Side-chain swaps in a minibinder against a plant leucine-rich repeat protein

An exposed protein strand poses a mixed chemical problem for a binder: its backbone offers hydrogen bonds, while its side chains place greasy, polar and charged groups close together. The target here, a leucine-rich repeat-containing N-terminal plant-type domain-containing protein from Pentapetalae, presents such a strand with loops on either side.

The target sequence, which may be a single domain of the protein, is: MKKLKSITISHANLTGYITKHLNLNLTHIDFFGNKLRGKIPNSIMLLEDLDFLNLSSNALVGEIPTSFGDLISLQNLSLASNSLSRSILTSMSAIPGLVHNDLSSNQSNR

The starting design, a minibinder of 79 residues, is: MMKISLELEDGTYVYLLEEEDEDGKPRYYLIEERRDKNGNVIETKRLEITEEEAKNYLDILEENPEAFMEAIIEKFKKQ

Predicted complex (target, then binder):
């Protein structure tokens, strides 16, 4: 069985939860502009080689788990245009090696 | 516009692309590429498919991305 390294699915009306679409060997995930819902799962931390994650323009909610700091390879992250809470700022400051991030157009957490 | 690409560790890429013709009508293509370790394309196969076929591939993708990739590769074997 050949292993997936990279997946791009943009503007394809991809639905459901992120866990349905994860593969542990991925280094690059781009799900821009779909209909993904629910929370960002804690299991995303298992993608130890992930260097690019774009979940922008979906219907994601809730907070990023604090274990997101375990994504030691991550360099590019976009979570823009979702309904994520502001506590994600604290979790993201713990991600080592992050070169670019975009959290715009999400919800304020008061 | 819809854009789907999957990359394997061995340098194989599969794509499902939506493009608009000059009249704004969507056209759909399957692509299989092989690239060397430097990223150079060394082999390309391309096939136009119908909207109905594209929808069927999207259903497979939603269920299992590996099955989606295998279905495209198998399609090109039946050319």
């Amino acid at each position: 069985m050949k292993k997936l390294k990279s997946i791009t699915i943009s503007h394809a009306n991809l639905t459901g939860y992120i866990t349905k679409h994860l593969n542990l060997n991925l280094t690059h995930i781009d799900f821009f502009g779909n209909k993904l819902r629910g929370k960002i799962p804690n299991s995303i931390m298992l993608l130890e080689d992930l260097d690019f994650l774009n979940l922008s323009s979906n219907a994601l909610v809730g907070e990023i788990p604090t274990s997101f700091g375990d994504l030691i390879s991550l360099q590019n992250l976009s979570l823009a245009s979702n309904s994520l809470s502001r506590s994600i700022l604290t979790s993201m400051s713990a991600i080592p090696g992050l070169v670019h991030n975009d959290l715009s157009s999400n919800q304020s957490n008061r | 516009m819809m854009k789907i690409s999957l990359e394997l560790e061995d340098g194989t890429y599969v794509y499902l692309l939506e493009e608009e013709d000059e009249d704004g009508k969507p056209r759909y293509y399957l692509i299989e590429e092989r690239r060397d370790k430097n990223g150079n394309v060394i082999e390309t196969k391309r096939l136009e498919i119908t909207e109905e076929e594209a929808k069927n591939y999207l259903d497979i993708l939603e269920e299992n991305p590996e099955a989606f990739m295998e279905a495209i590769i198998e399609k090109f074997k039946k050319q």

All structures and outcomes described here are computed predictions, plausible but not verified by measurement.

At the start, the binder's first strand and the adjoining loop pair with the target backbone, binder residues 3, 5, 7 and 9 running from target Ser10 to Lys3. Between them, binder Ile4, Leu6 and Leu8 cover a nonpolar patch that includes target Leu4, Ile7 and Ile9. Two binder helices add Leu61, Pro65 and Met69 to this patch, while their Glu62 and Glu66 hydrogen-bond to target Thr15 and Asn23, respectively. Every swap is in the binder, and each mutant is built on and compared with the template, meaning the best design so far.

Judged against the starting template, Leu6Ala/Glu7Arg is predicted to confer greatly diminished binding. The mutant has no reliable bound arrangement, so only the old contacts offer clues. Binder Leu6 lies against target Leu4 and Ile7, and binder Glu7 against target Lys5 and Ser6. Alanine may leave a cavity and arginine may repel the lysine, but the two effects cannot be separated.

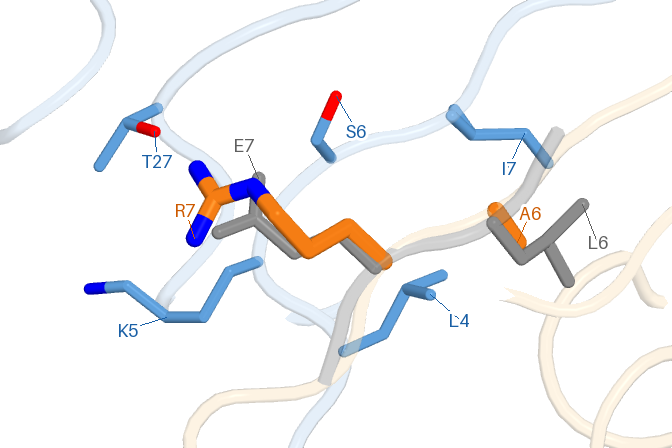
Glu7Arg and Leu6Ala are shown near target Leu4, Lys5, Ser6 and Ile7, with old side chains gray, new ones orange and target residues blue. In every panel, a dashed line is a polar contact in that particular model; the text follows the consensus of the predictions, so the two can differ.

For Ile4Thr/Glu9Arg/Leu61Asp/Glu62Thr, the computed result is much weaker binding, again without a dependable placement on the target. In the template, binder Ile4 and Leu61 both touch target Ile9, Glu9 rests on target Lys3, and Glu62 bonds to target Thr15. Putting polar groups against isoleucine and a positive charge beside lysine could each contribute.

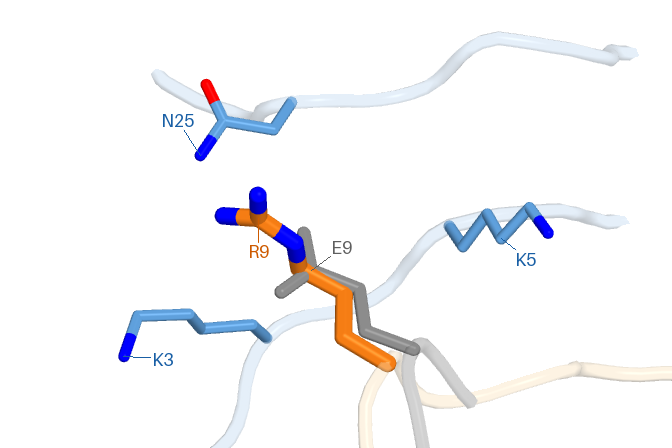
Glu9Arg is shown with target Lys3, Lys5 and Asn25.

Mutant Met1Ser/Ser5Arg has higher predicted affinity than the template. Binder residue 1 only grazes target Ser10 and His11 in either form, and Arg5 keeps the backbone pairing that serine makes with target Thr8. These contacts do not explain the gain. Both swaps are carried forward in the new template.

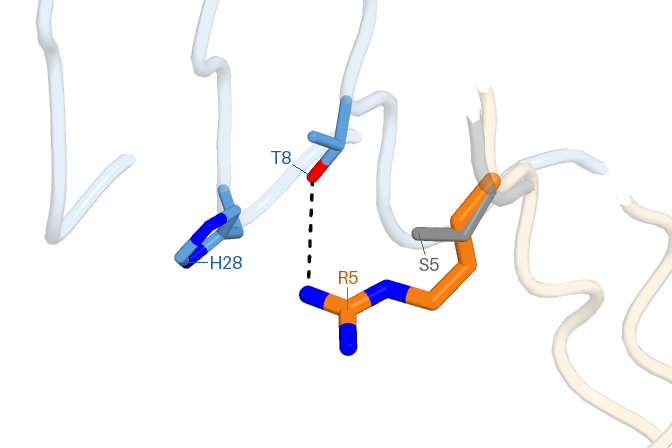
Ser5Arg is shown with target Thr8 and His28.

For Arg5Lys/Glu62Thr, the prediction is weakened binding relative to the template. Binder Lys5 preserves both the charge and the pairing with target Thr8. Binder Thr62 still touches target Leu14 but lacks the glutamate's hydrogen bonds to target Thr15, probably because it is too short. Elsewhere, binder Leu6 leaves target Ile7 and Glu66 releases target Asn23. New contacts, including a salt bridge from binder Asp10 to target Lys2, apparently do not compensate.

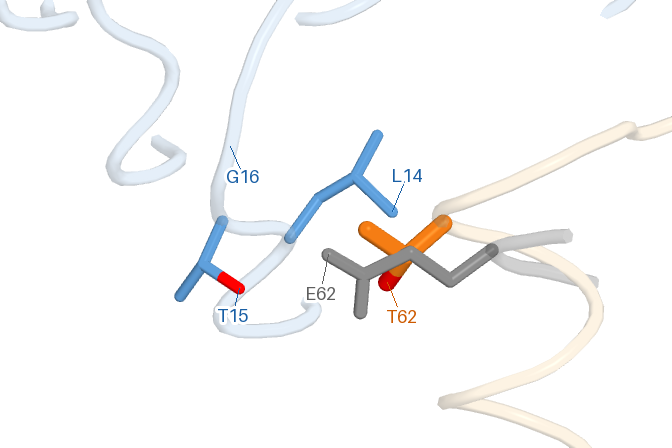
Glu62Thr is shown with target Leu14, Thr15 and Gly16.

In modelled binding, the Leu61Trp/Glu62Leu mutant is severely impaired. Where binder Leu61 touches target Ile9, tryptophan also reaches target Ile7, Leu14 and Phe31. However, Leu62 loses the hydrogen bonds to target Thr15, binder Ile4 leaves target Ala12, and binder Glu66 leaves target Leu4 and Asn23. The large ring may wedge the surfaces apart, so wider contact at one position need not mean a better fit.

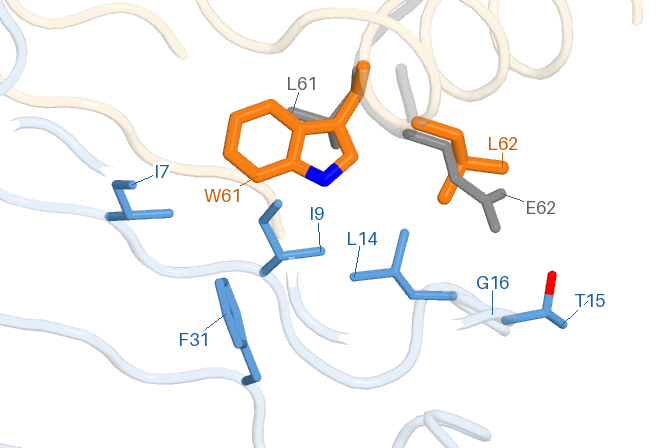
Glu62Leu and Leu61Trp are shown with target Ile7, Ile9, Leu14, Thr15 and Phe31.

Under Arg5Asp/Leu8Lys, binding is expected to be far worse, and the complex is too uncertain to inspect. In the template, binder Arg5 pairs with target Thr8 through its backbone, and Leu8 lies on target Lys2 and Leu4. Lysine at position 8 would bring like charges together, and aspartate generally suits strands poorly. Either might disturb the pairing.

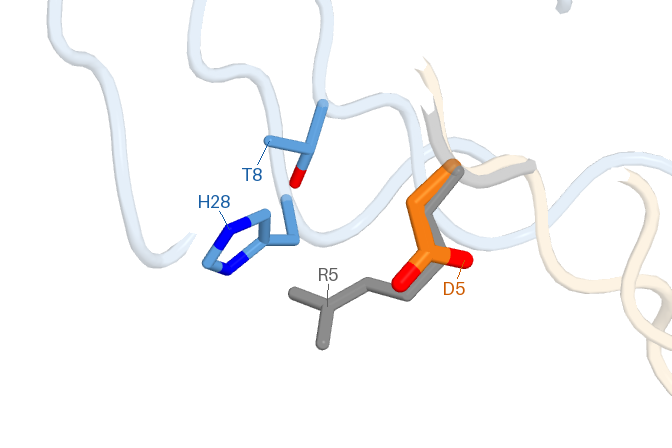
Arg5Asp is shown with target Thr8 and His28.

Compared with the template, Ile4Tyr/Glu9Asp confers sharply diminished predicted binding. Binder Tyr4 still meets target Ile9 and Ala12, but nearby Met2 comes away from target His11 and Ala12, which suggests crowding by the ring. Binder Asp9 stays paired with target Lys3 and adds a hydrogen bond to its backbone, yet gives up the contact that the longer glutamate makes with target Asn25.

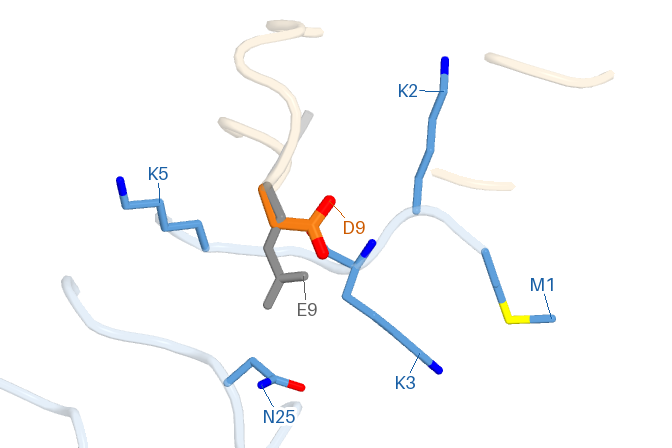
Glu9Asp is shown with target Lys2, Lys3, Lys5 and Asn25.

Much weaker binding is computed for Leu6Ala/Leu61Tyr, and no trustworthy bound structure emerges. The two binder leucines normally cover target Leu4, Ile7 and Ile9. Shrinking one while enlarging the other plausibly spoils the fit to this patch. Leu6Ala recurs from an earlier large loss, although neither mutant tests it alone.

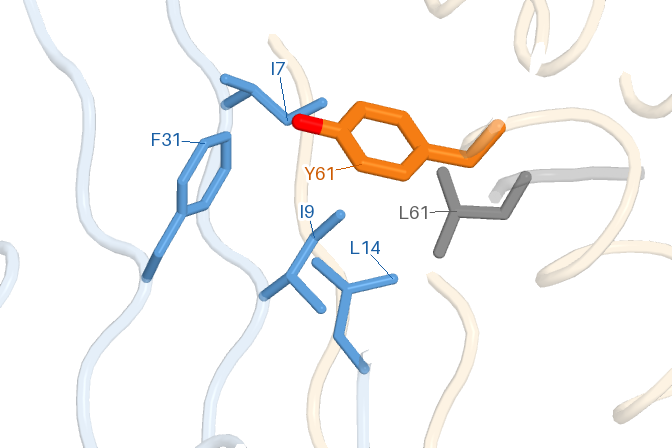
Leu61Tyr is shown with target Ile7, Ile9, Leu14 and Phe31.

Mutant Glu7His/Glu63Gln has lower predicted affinity than the template. Binder His7 keeps the backbone bonds to target Lys5 and Ser6 but no longer lies along the lysine, and binder Ile4 loses target Ala12. Binder residue 63 goes from a marginal touch on target His21 to no consistent contact. Removing an acid beside target Lys5 is a reasonable, though unisolated, cause.

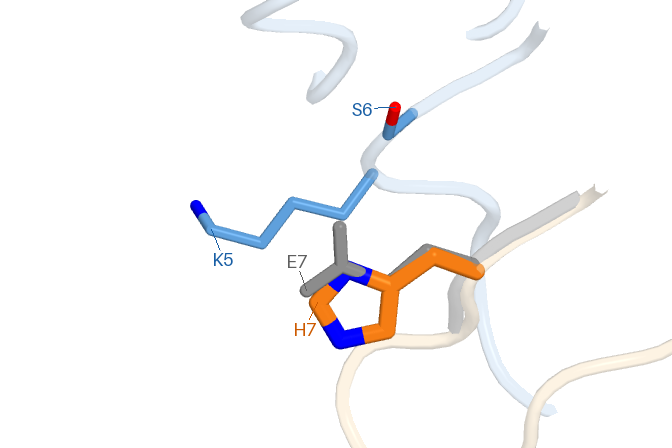
Glu7His is shown with target Lys5 and Ser6.

With Arg5Tyr/Glu9Asp/Asp10Glu/Glu66Gln, modelled binding is weakened relative to the template. Binder Tyr5 keeps its backbone pairing, Glu10 only brushes target Lys2, and Asp9 again loses target Asn25. Binder Gln66 turns from target Asn23 to the backbone of target Lys2 and Leu4, while Glu62 trades a bond to target Thr15 for one to target Gly16. The rearranged polar contacts may be poorer than the originals.

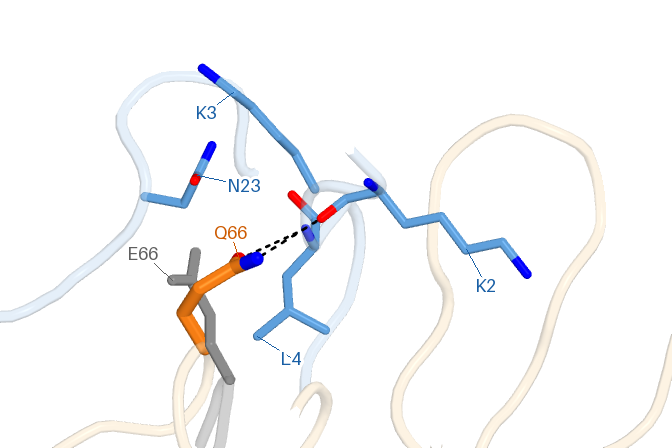
Glu66Gln is shown with target Lys2, Lys3, Leu4 and Asn23.

In terms of predicted binding, Glu7Phe/Glu66Thr is strongly impaired. Binder Phe7 retains the contacts with target Lys5 and Ser6 but offers the lysine no opposite charge. Binder Thr66 scarcely reaches target Leu4 and Asn23, both of which glutamate engages. Losing two acids near a lysine-rich segment may matter, since the contact changes alone are modest for so large a drop.

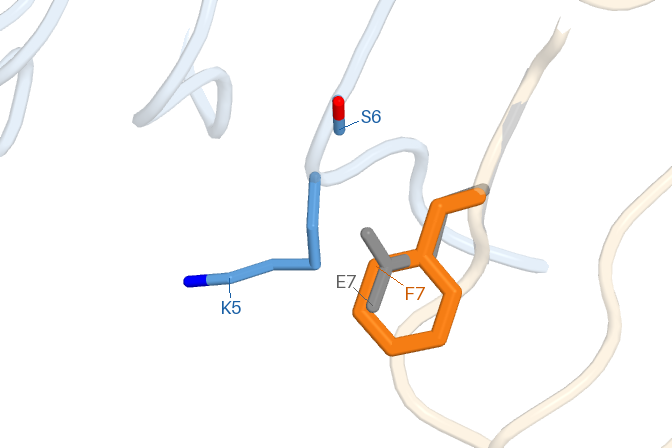
Glu7Phe is shown with target Lys5 and Ser6.

Under Lys3Tyr/Arg5Glu, computed binding is essentially unaffected, and the template stays. Both binder positions keep their backbone pairing, with target Ser10 and Thr8 respectively, and Tyr3 also leans on that threonine. The tolerated charge reversal suggests that position 5 does not require a positive side chain. Binder Glu66 also loses its bond to target Asn23 without evident net cost.

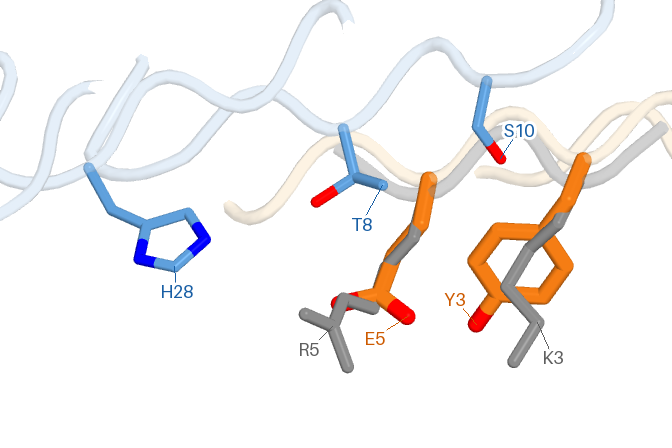
Lys3Tyr and Arg5Glu are shown with target Thr8, Ser10 and His28.

Set against the template, Met2Gln/Arg5His/Leu8Asp/Leu58Met confers no appreciable change in predicted binding and is not kept. Binder Gln2 retains target His11 and Ala12, His5 adds contact with target Thr8, and Met58 remains peripheral. Binder Asp8 loses target Leu4 but stays beside target Lys2, where favorable charge may offset the lost nonpolar contact. New contacts from binder residues 63 to 65 with target Thr19 and His21 may also help.

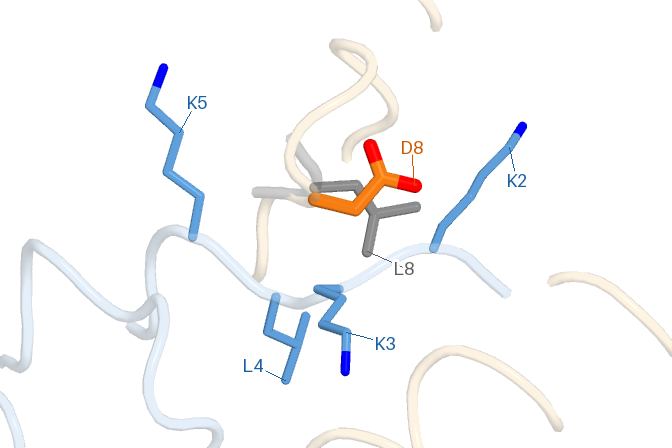
Leu8Asp is shown with target Lys2, Lys3, Leu4 and Lys5.

For Glu62Gln/Ile73Glu, the computed result is tighter binding. Binder Gln62 has the reach of glutamate and keeps hold of target Leu14 and the Thr15 backbone, though its other contacts with that threonine go. Binder Ile73 hardly meets target Lys2, whereas Glu73 forms a salt bridge with it. That charge pair is a plausible source of the gain, but neither swap is tested alone. Both enter the template.

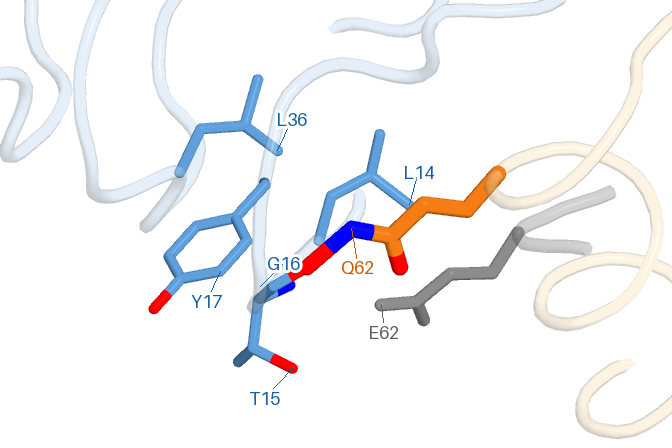
Glu62Gln is shown with target Leu14, Thr15, Gly16 and Tyr17.

Mutant Ile4Val/Leu8Phe/Glu9Trp/Glu66Asp has higher predicted affinity than this template. Binder Phe8 spreads across target Lys2, Lys3 and Leu4. Binder Trp9 keeps its pairing and contact with target Lys3, adds target Lys5 and Thr27, and hydrogen-bonds to the backbone of target Asn25. The rings probably benefit from lying along the hydrocarbon stems of the lysines. Binder Asp66 bonds to target Asn23, which Glu66 only skims in this template, while the smaller Val4 largely withdraws from target Ile9. All four swaps are carried forward and share the credit.

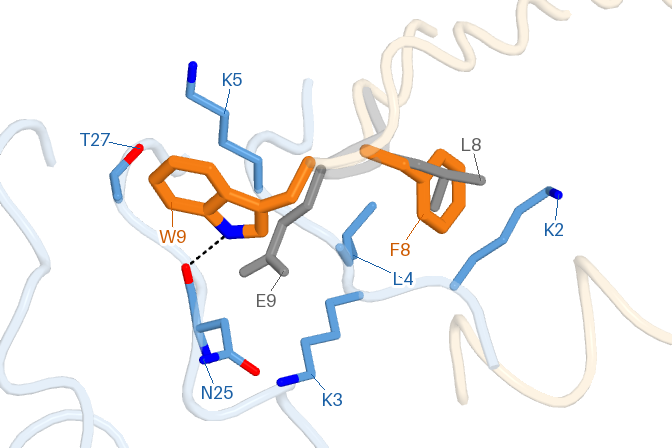
Glu9Trp and Leu8Phe are shown with target Lys2, Lys3, Leu4, Lys5, Asn25 and Thr27.

For Met2Ser/Lys3Asn, the prediction is roughly unchanged binding, so the template stands. Binder Ser2 still touches target Ala12, and Asn3 keeps the backbone pairing with target Ser10 while losing contact with target Thr8. Side-chain identity again appears to matter little at this end of the strand.

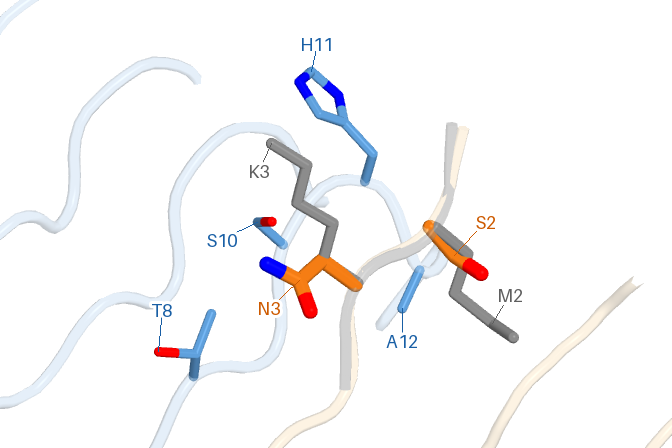
Lys3Asn and Met2Ser are shown with target Thr8, Ser10, His11 and Ala12.

In modelled binding, Leu6Ala/Leu58Glu/Leu61Asn/Gln62Pro is heavily impaired. Binder Ala6 falls almost out of reach of target Leu4 and Ile7, Glu58 draws back from target Ala12 and Leu14, and Asn61 leaves target Ile9. Binder Pro62 shifts from target Leu14 to Phe31 and Leu36. Much of the nonpolar interface is thus lost, and proline may also distort the helix.

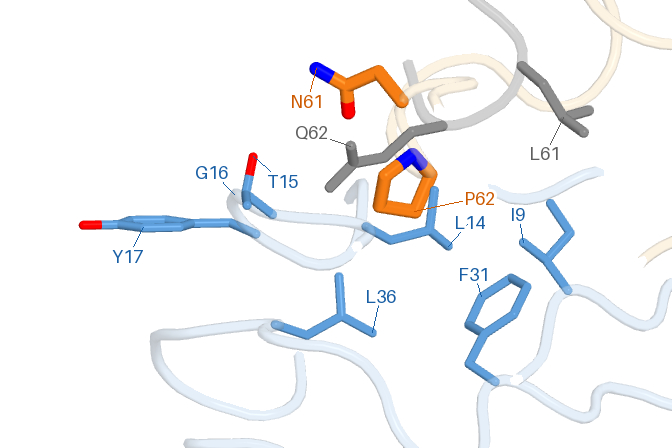
Gln62Pro and Leu61Asn are shown with target Ile9, Leu14, Thr15, Phe31 and Leu36.

The best design overall carries Met1Ser/Ile4Val/Ser5Arg/Leu8Phe/Glu9Trp/Glu62Gln/Glu66Asp/Ile73Glu. It is predicted to bind far better than the start, through a confidently modelled interface.

Its sequence is: SMKVRLEFWDGTYVYLLEEEDEDGKPRYYLIEERRDKNGNVIETKRLEITEEEAKNYLDILQENPDAFMEAIEEKFKKQ

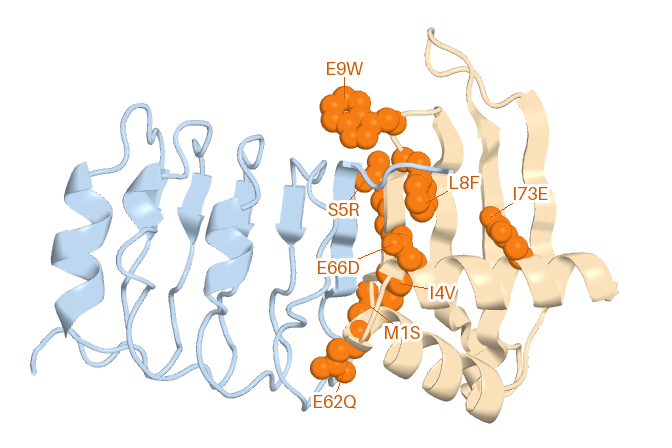
The final complex is shown with the target pale blue, the binder pale orange and side chains that differ from the start as orange spheres.

Against this target, the predictions favor a binder strand that pairs through the backbone of positions 3, 5, 7 and 9, supported by medium-sized aliphatic side chains: Leu6 on target Leu4 and Ile7, and Leu61 on target Ile9. Binder positions 2, 3 and 5 accept varied side chains, while position 4 fares best with isoleucine or valine. Around target Lys2, Lys3 and Lys5, the favored groups are aromatic rings at binder positions 8 and 9 and acids nearby. Binder Glu7 and Asp10 form salt bridges in the final complex, although the one from Glu73 is no longer evident. On the helices, the predictions favor glutamine or glutamate at position 62, beside target Leu14 and Thr15, and an acid at position 66, near target Asn23.

They disfavor alanine at binder position 6, aromatic or polar replacements at 61, threonine, leucine or proline at 62, loss of the acid at 7 or 66, and positive charges at 7 to 9 facing the target lysines. Because every mutant combines swaps, each of these preferences is an inference from the series as a whole.